# Replacements in a minibinder against a mobilization protein

The target is a mobilization protein from the Terrabacteria group.

Target sequence: MDQGRSQDNKGLENERRINHLVNLVERSTRTERHLEEHSDISSSENIEHAKQVQRERKDQIENLKNIIAYGDNNSKEKHMKNTEKRFLYAEGYLNNNAHRMDNETFKNAKEKQEHRKEQLDSYR

Starting binder: DAAALVAEILVEFARGEFRPPSVRERSRLSPRSRRALASALARLFRARERSGGGRAFDSRTGRETFELYLDLVREA

The two are predicted to dock like this:
Amino acid sequence: MDQGRSQDNKGLENERRINHLVNLVERSTRTERHLEEHSDISSSENIEHAKQVQRERKDQIENLKNIIAYGDNNSKEKHMKNTEKRFLYAEGYLNNNAHRMDNETFKNAKEKQEHRKEQLDSYR
Amino acid sequence: DAAALVAEILVEFARGEFRPPSVRERSRLSPRSRRALASALARLFRARERSGGGRAFDSRTGRETFELYLDLVREA
């Protein structure tokens, strides 16, 4: 029963992602048809802009396919890197300024660092 | 798995390499996923046909194969 509910929730989220993917493919199709119909009379600047939009769209399509197939690893990795950056910056700040901080501010900063450390460890 | 199969089909459609999934592949989809896939493919097929000469489904055989595939996806 719980396993069935978990499958339904995952399936529903992926249906929303599939709808987004369909929208991207549809827009890609329309832009490609536009390029085919106008390539001989459009300026090279307009053609290059449309080609750049199509490259970006192709990347979005591949990324969304990977999220559907493998989960949102890129978002998790980006969050991990941002957390690591904040951890290292704040650790350096604490090392240089602990002597000038009141006890409550220092304690709160240390607790935030412990939380960040726990987050980073959970990503491994 | 089921969502991954659907996404792969849509990417193949975007590349102009569309192929219907096999009976075995379709049997791995829930009824809800099959309906969602059929709806998506019908929408994309109409986008290709709108000018009367889309690339992936220009031939009569391609249209007939696609319509049969939609029927199978809905019924299976």

All structures and binding outcomes here are computational predictions, and none has been measured.

## R32K/T61R

Predicted affinity for R32K/T61R improves on the starting binder. Lysine at binder position 32, in helix 3, keeps the salt bridge to target E15, while position 61, in helix 4, makes no stable contact before or after. Nearby, binder A47 gains packing against target T29 and binder R48 gains a backbone hydrogen bond to target R33, though binder L44 leaves target V22. Neither replacement can be credited alone, and this variant becomes the parent sequence.

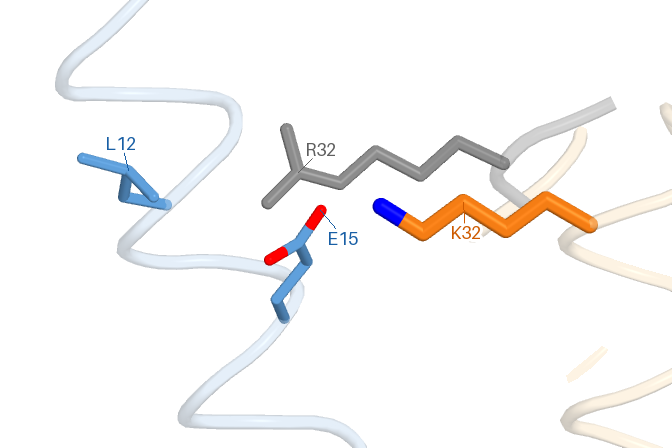
R32K beside target L12 and E15, with the old side chain gray, the new one orange and target residues blue. The close-ups each come from a single predicted structure, whose polar contacts are dashed; the text goes by what most predictions agree on, which may be fewer bonds.

## R15D/S33F

R15D/S33F comes with a large predicted loss of affinity, and no reliable complex emerges. Binder R15, in helix 1, pairs with target E62 in the parent sequence, so aspartate would turn attraction into repulsion. That is the likelier cause, since binder S33 has no lasting target contact, but the two are not separated.

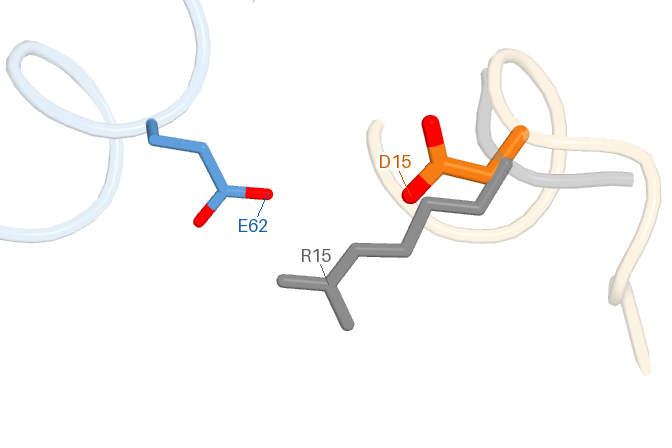
R15D near target E62, with the variant laid onto the parent's pose.

## E49R

With E49R, the complex is expected to form less readily. Binder E49, late in helix 3, only grazes target R33, and the arginine finds no stable partner. Even a loosely placed acid may help beside a positive target residue, so reversing the charge plausibly costs something. The parent sequence keeps E49.

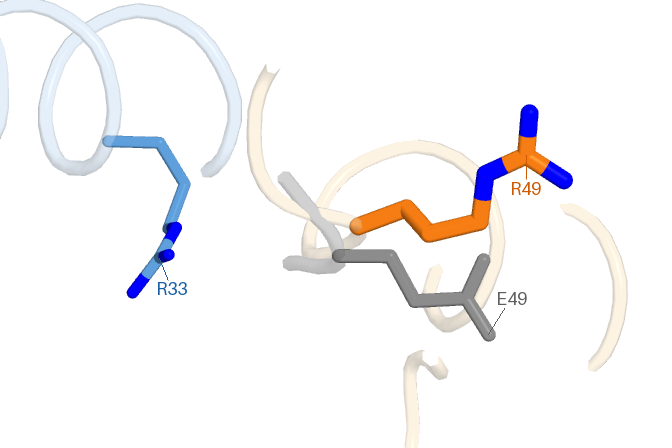
E49R and target R33.

## A7D/R43L

The prediction is that A7D/R43L greatly weakens binding, leaving no dependable pose. Binder A7, in helix 1, rests against target K65 and I68, where aspartate would probably bury a charge. Binder R43, in helix 3, hydrogen-bonds to target N23 and forms a salt bridge with target E26, and leucine can do neither. Either replacement could explain the result.

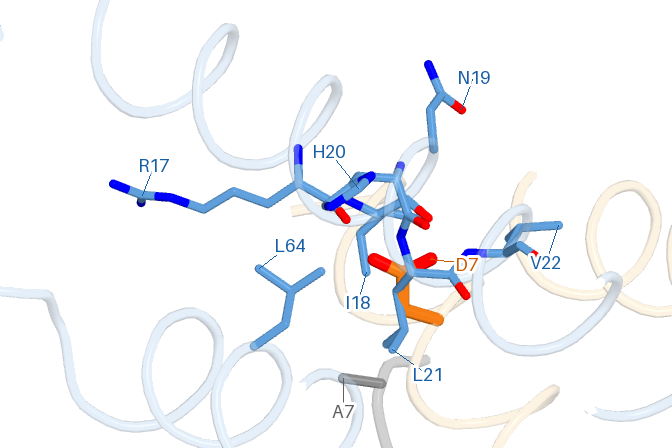
A7D, overlaid on the parent's pose, with target R17, I18, N19, H20, L21, V22 and L64.

## F13W/S33M/D58E

The F13W/S33M/D58E change helps predicted binding. In helix 1, binder F13 lies against target T29, while the larger tryptophan reaches both T29 and V25. Binder R48 also gains a salt bridge to target E32. Binder positions 33 and 58, in helix 3 and a loop, make no stable target contact, so the broader ring is the most plausible contributor, though it is not isolated. All three replacements enter the parent sequence.

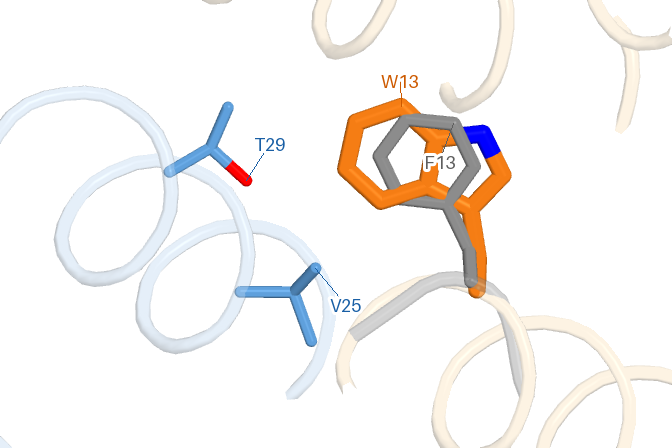
F13W with target V25 and T29.

## V6S

Modelled binding for V6S is far weaker than for the parent sequence, and the binder cannot be placed with confidence. Binder V6, in helix 1, sits against target I18. Serine is smaller and polar, so it probably leaves that isoleucine poorly covered. As a single replacement, this points directly to the importance of position 6.

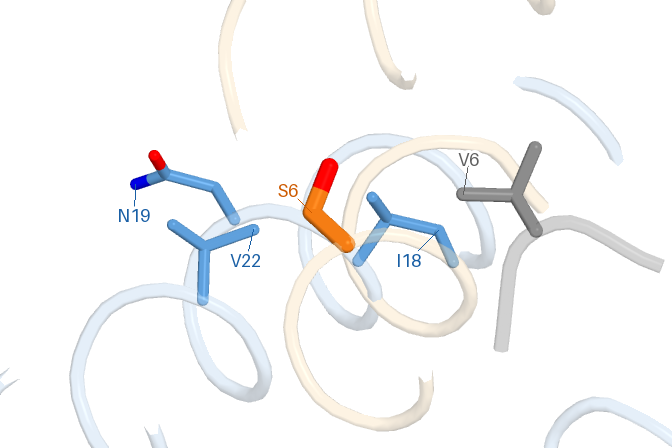
V6S, laid onto the parent's pose, with target I18, N19 and V22.

## L29S/K32R/Y69L

Computed affinity drops steeply with L29S/K32R/Y69L, and the pose becomes uncertain. Binder K32 pairs with target E15, as arginine does in the starting binder. Binder L29, in a loop, and Y69, in helix 4, have no stable target contacts, so the interface does not explain the loss. The binder's own packing may be disturbed.

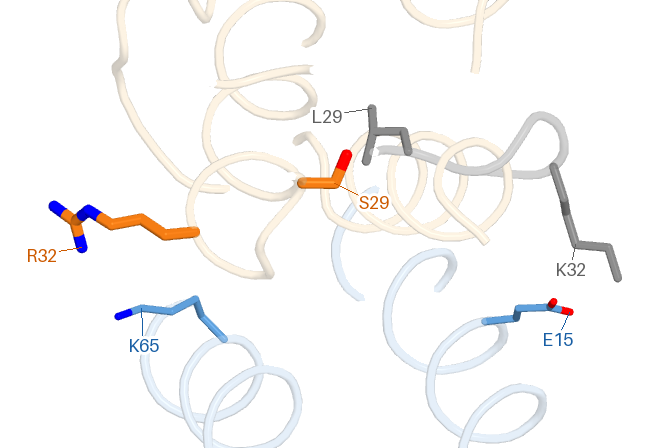
K32R and L29S, overlaid on the parent's pose, with target E15 and K65.

## V6M/E8W/R43N

V6M/E8W/R43N signals a large loss in predicted affinity, with no trustworthy complex. Methionine changes the shape that binder position 6 presents to target I18, and tryptophan removes the salt bridge from binder E8, also in helix 1, to target K65. Asparagine is shorter than binder R43 and lacks the charge to pair with target E26. Any of these could contribute.

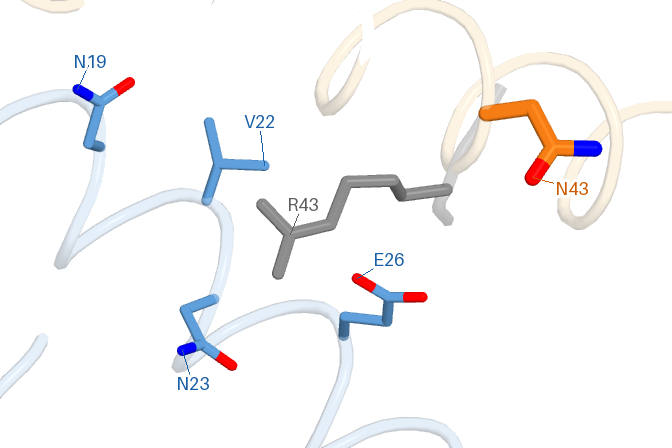
R43N with target N19, V22, N23 and E26.

## W13L/A47F/R50T

If the binder takes W13L/A47F/R50T, the complex is predicted to form far less readily, and no clear pose remains. Leucine removes the ring that binder W13 lays on target V25 and T29. Binder A47, in helix 3, fits against target T29 and R30, where phenylalanine may be too bulky. Binder R50, in a loop, only brushes target R33 and E37, making it a weaker suspect.

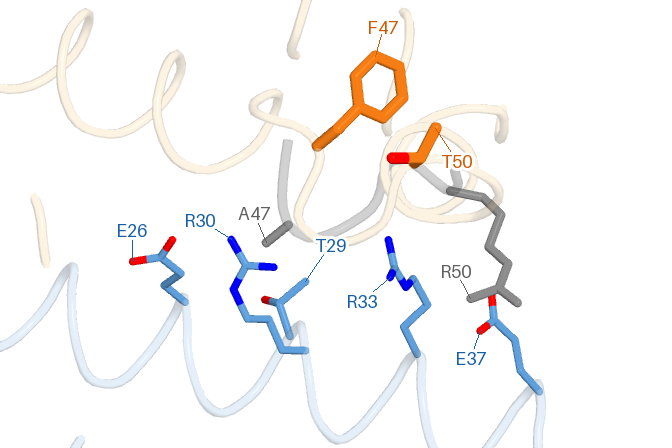
A47F and R50T, placed on the parent's pose, with target E26, T29, R30, R33 and E37.

## V11L/M33K/A47L

V11L/M33K/A47L is expected to weaken binding severely, and its placement is unreliable. Binder V11, in helix 1, contacts target K65, binder A47 contacts target T29 and R30, and binder M33 has no steady partner. Both leucines keep the nonpolar character but add volume, so I suspect crowding between the helices.

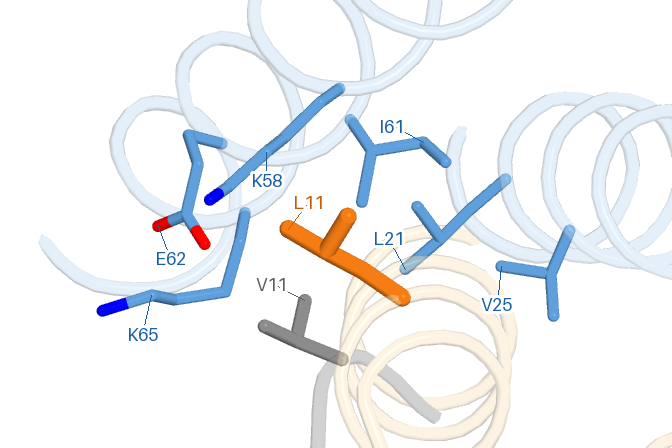
V11L, laid onto the parent's pose, with target L21, V25, K58, I61, E62 and K65.

## T65A

The T65A change helps computed binding. Neither threonine nor alanine at this binder position in helix 4 makes stable contact with the target, so any effect appears indirect. Alanine favors helices more than threonine does and may settle the fold. At the interface, binder W13 trades its packing against target T29 for a hydrogen bond to it. T65A joins the parent sequence.

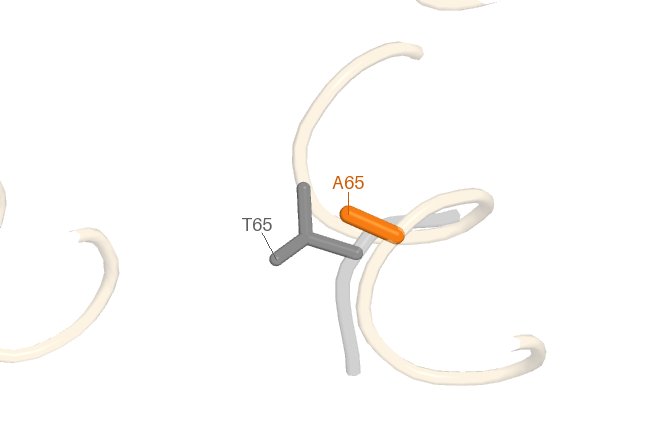
T65A, with the old binder laid onto the new pose and no target residue close enough to draw.

## R43P

Predicted binding for R43P falls far below that of the parent sequence, without a credible pose. Binder R43 lies across target V22 and E26, hydrogen-bonds to target N23 and pairs with the charge of E26. Proline cannot make those polar interactions and probably distorts helix 3 too, so side-chain and backbone effects are mixed.

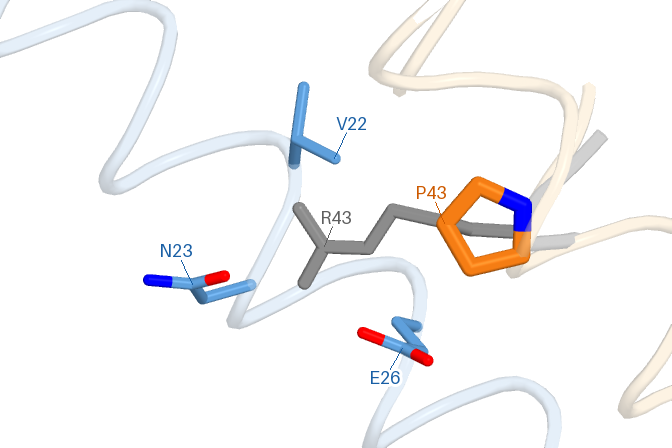
R43P, overlaid on the parent's pose, with target V22, N23 and E26.

## W13F/K32R/R61V

Modelled affinity declines sharply with W13F/K32R/R61V. Binder position 32 keeps its salt bridge to target E15. Phenylalanine at binder position 13, lacking the indole NH, loses the hydrogen bond to target T29. Binder R61 now pairs with target E32 in the parent sequence, and valine gives that up. Binder R48 also loses its salt bridges to target E32 and E36, suggesting that this polar network loosens as a whole.

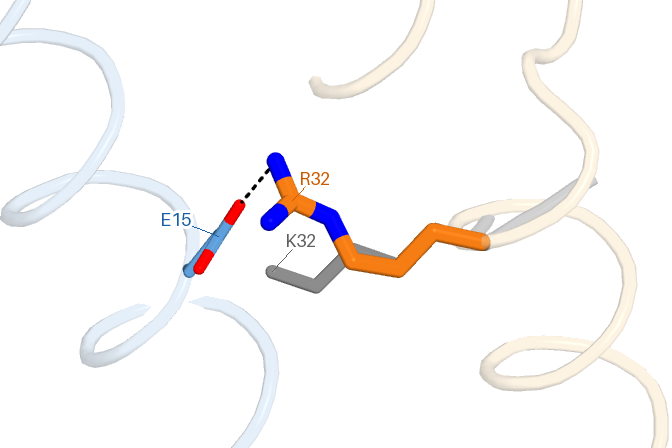
K32R with target E15.

## A47H

A47H brings a large predicted loss of affinity and no well-defined complex. Binder A47 tucks a single methyl group against target T29 and R30. An imidazole ring probably does not fit there, which agrees with the earlier variants carrying phenylalanine or leucine, and this time the position is isolated.

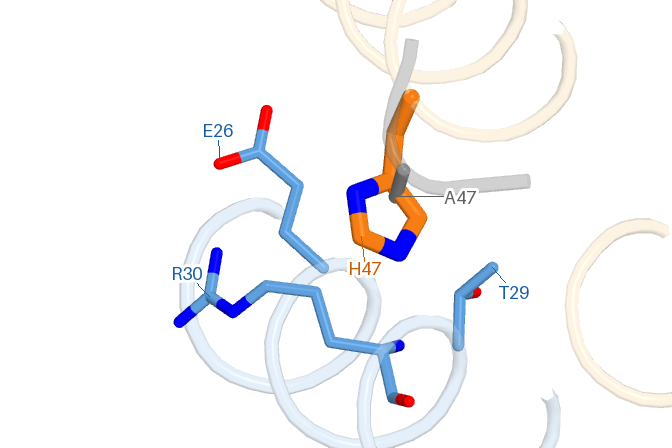
A47H with target E26, T29 and R30.

## V6L/E8D/A47S

With V6L/E8D/A47S, the complex is expected to form much less readily, and the pose is unresolved. Leucine reshapes the contact of binder V6 with target I18, aspartate shortens the reach of binder E8 toward target K65, and serine adds a hydroxyl where binder A47 meets target T29 and R30. Each replacement is chemically modest, which suggests a tight fit at one or more of these sites.

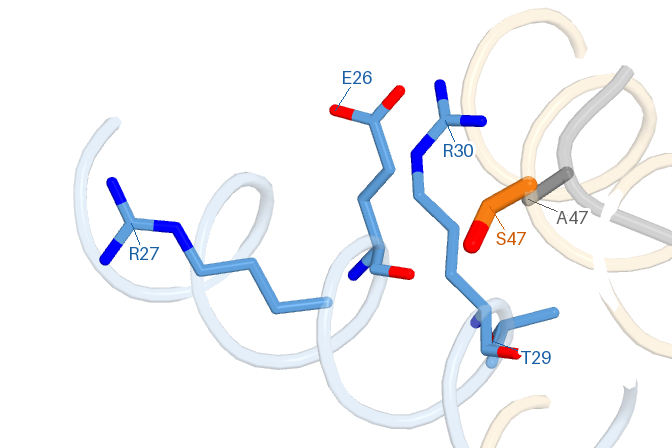
A47S, placed on the parent's pose, with target E26, R27, T29 and R30.

## K32R

The prediction is that K32R leaves binding about unchanged. Lysine and arginine at this binder position both pair with target E15, so either positive side chain seems to serve. The losses in the two earlier variants containing K32R therefore probably come from the accompanying replacements. The parent sequence keeps K32.

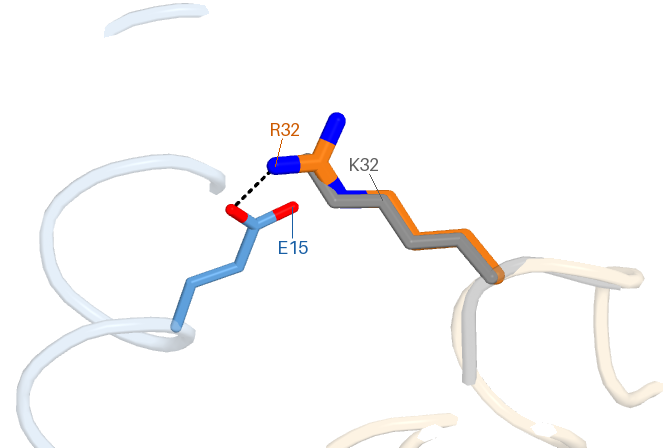
K32R beside target E15.

## V6E/W13T

The V6E/W13T change badly hurts predicted binding, and no convincing pose is found. Glutamate puts a charge where binder V6 meets hydrophobic target I18, echoing the polarity of V6S. Threonine can form hydrogen bonds, but is probably too short to reach target T29 as binder W13 does. Their shares of the loss are unknown.

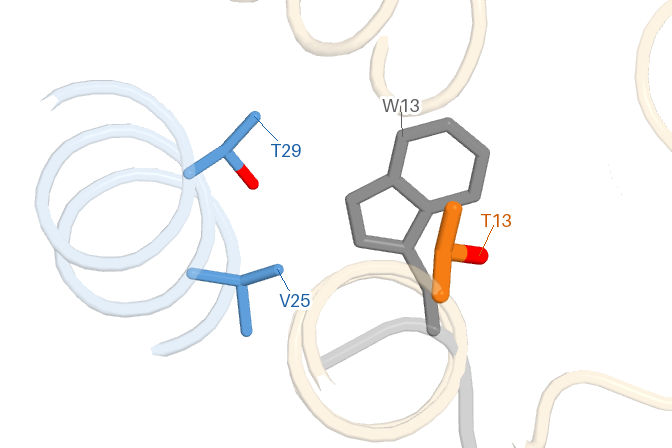
W13T, laid onto the parent's pose, with target V25 and T29.

## A7E/V11T/R61K

Computed binding for A7E/V11T/R61K is far weaker than for the parent sequence, with no secure placement. Glutamate adds bulk and charge where binder A7 meets target K65 and I68, and threonine adds polarity where binder V11 meets the same lysine. Lysine could in principle keep the salt bridge from binder R61 to target E32, so I lean toward helix 1 as the cause.

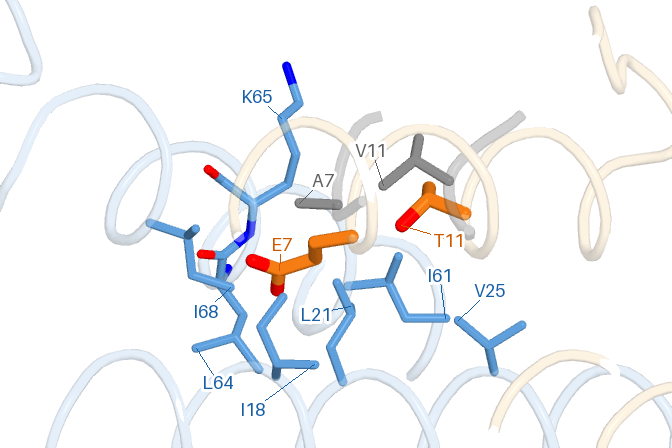
A7E and V11T, overlaid on the parent's pose, with target I18, L21, V25, I61, L64, K65 and I68.

## F13W/R32K/S33M/D58E/T61R/T65A together

The best design overall is the T65A variant, which carries these six replacements. It is predicted to bind far better than the starting binder, with a confidently modelled interface.

Final binder: DAAALVAEILVEWARGEFRPPSVRERSRLSPKMRRALASALARLFRARERSGGGRAFESRRGREAFELYLDLVREA

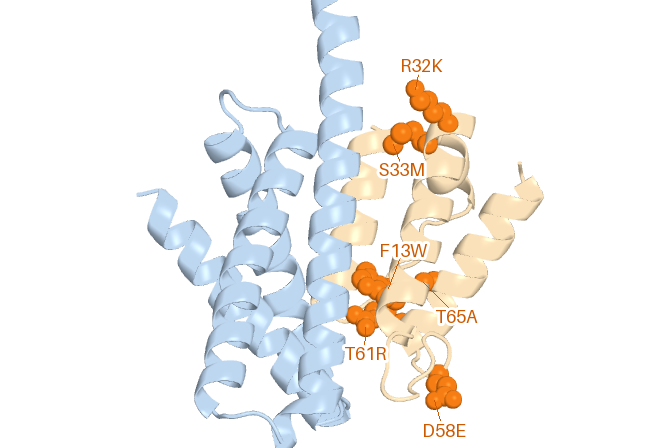
The final complex, with the target pale blue, the binder pale orange and side chains that differ from the start as orange spheres.

The predictions favor a closely fitting nonpolar face on binder helices 1 and 3. That means valine at position 6 against target I18, alanine at 7 and valine at 11 against target K65, and alanine at 47 against target T29 and R30. Binder L10, A14, A40 and L44 cover target L21, V22 and V25, though no variant tests them. Tryptophan appears preferred at binder position 13, where it offers both reach and a hydrogen-bond donor, but it is never changed alone.

Around that face, the models favor complementary charges: binder E8 with target K65, binder R15 with target E62, lysine or arginine at binder position 32 with target E15, binder R43 with target E26, and binder R48 and R61 with target E32. Away from the interface, they prefer alanine to threonine at binder position 65.

The clearest things to avoid in the binder, each tested singly, are serine at 6, proline at 43, histidine at 47 and, less severely, arginine at 49. The combined variants also argue, with less certainty, against acids at 7 or 15, larger side chains at 11 or 47, and giving up R43.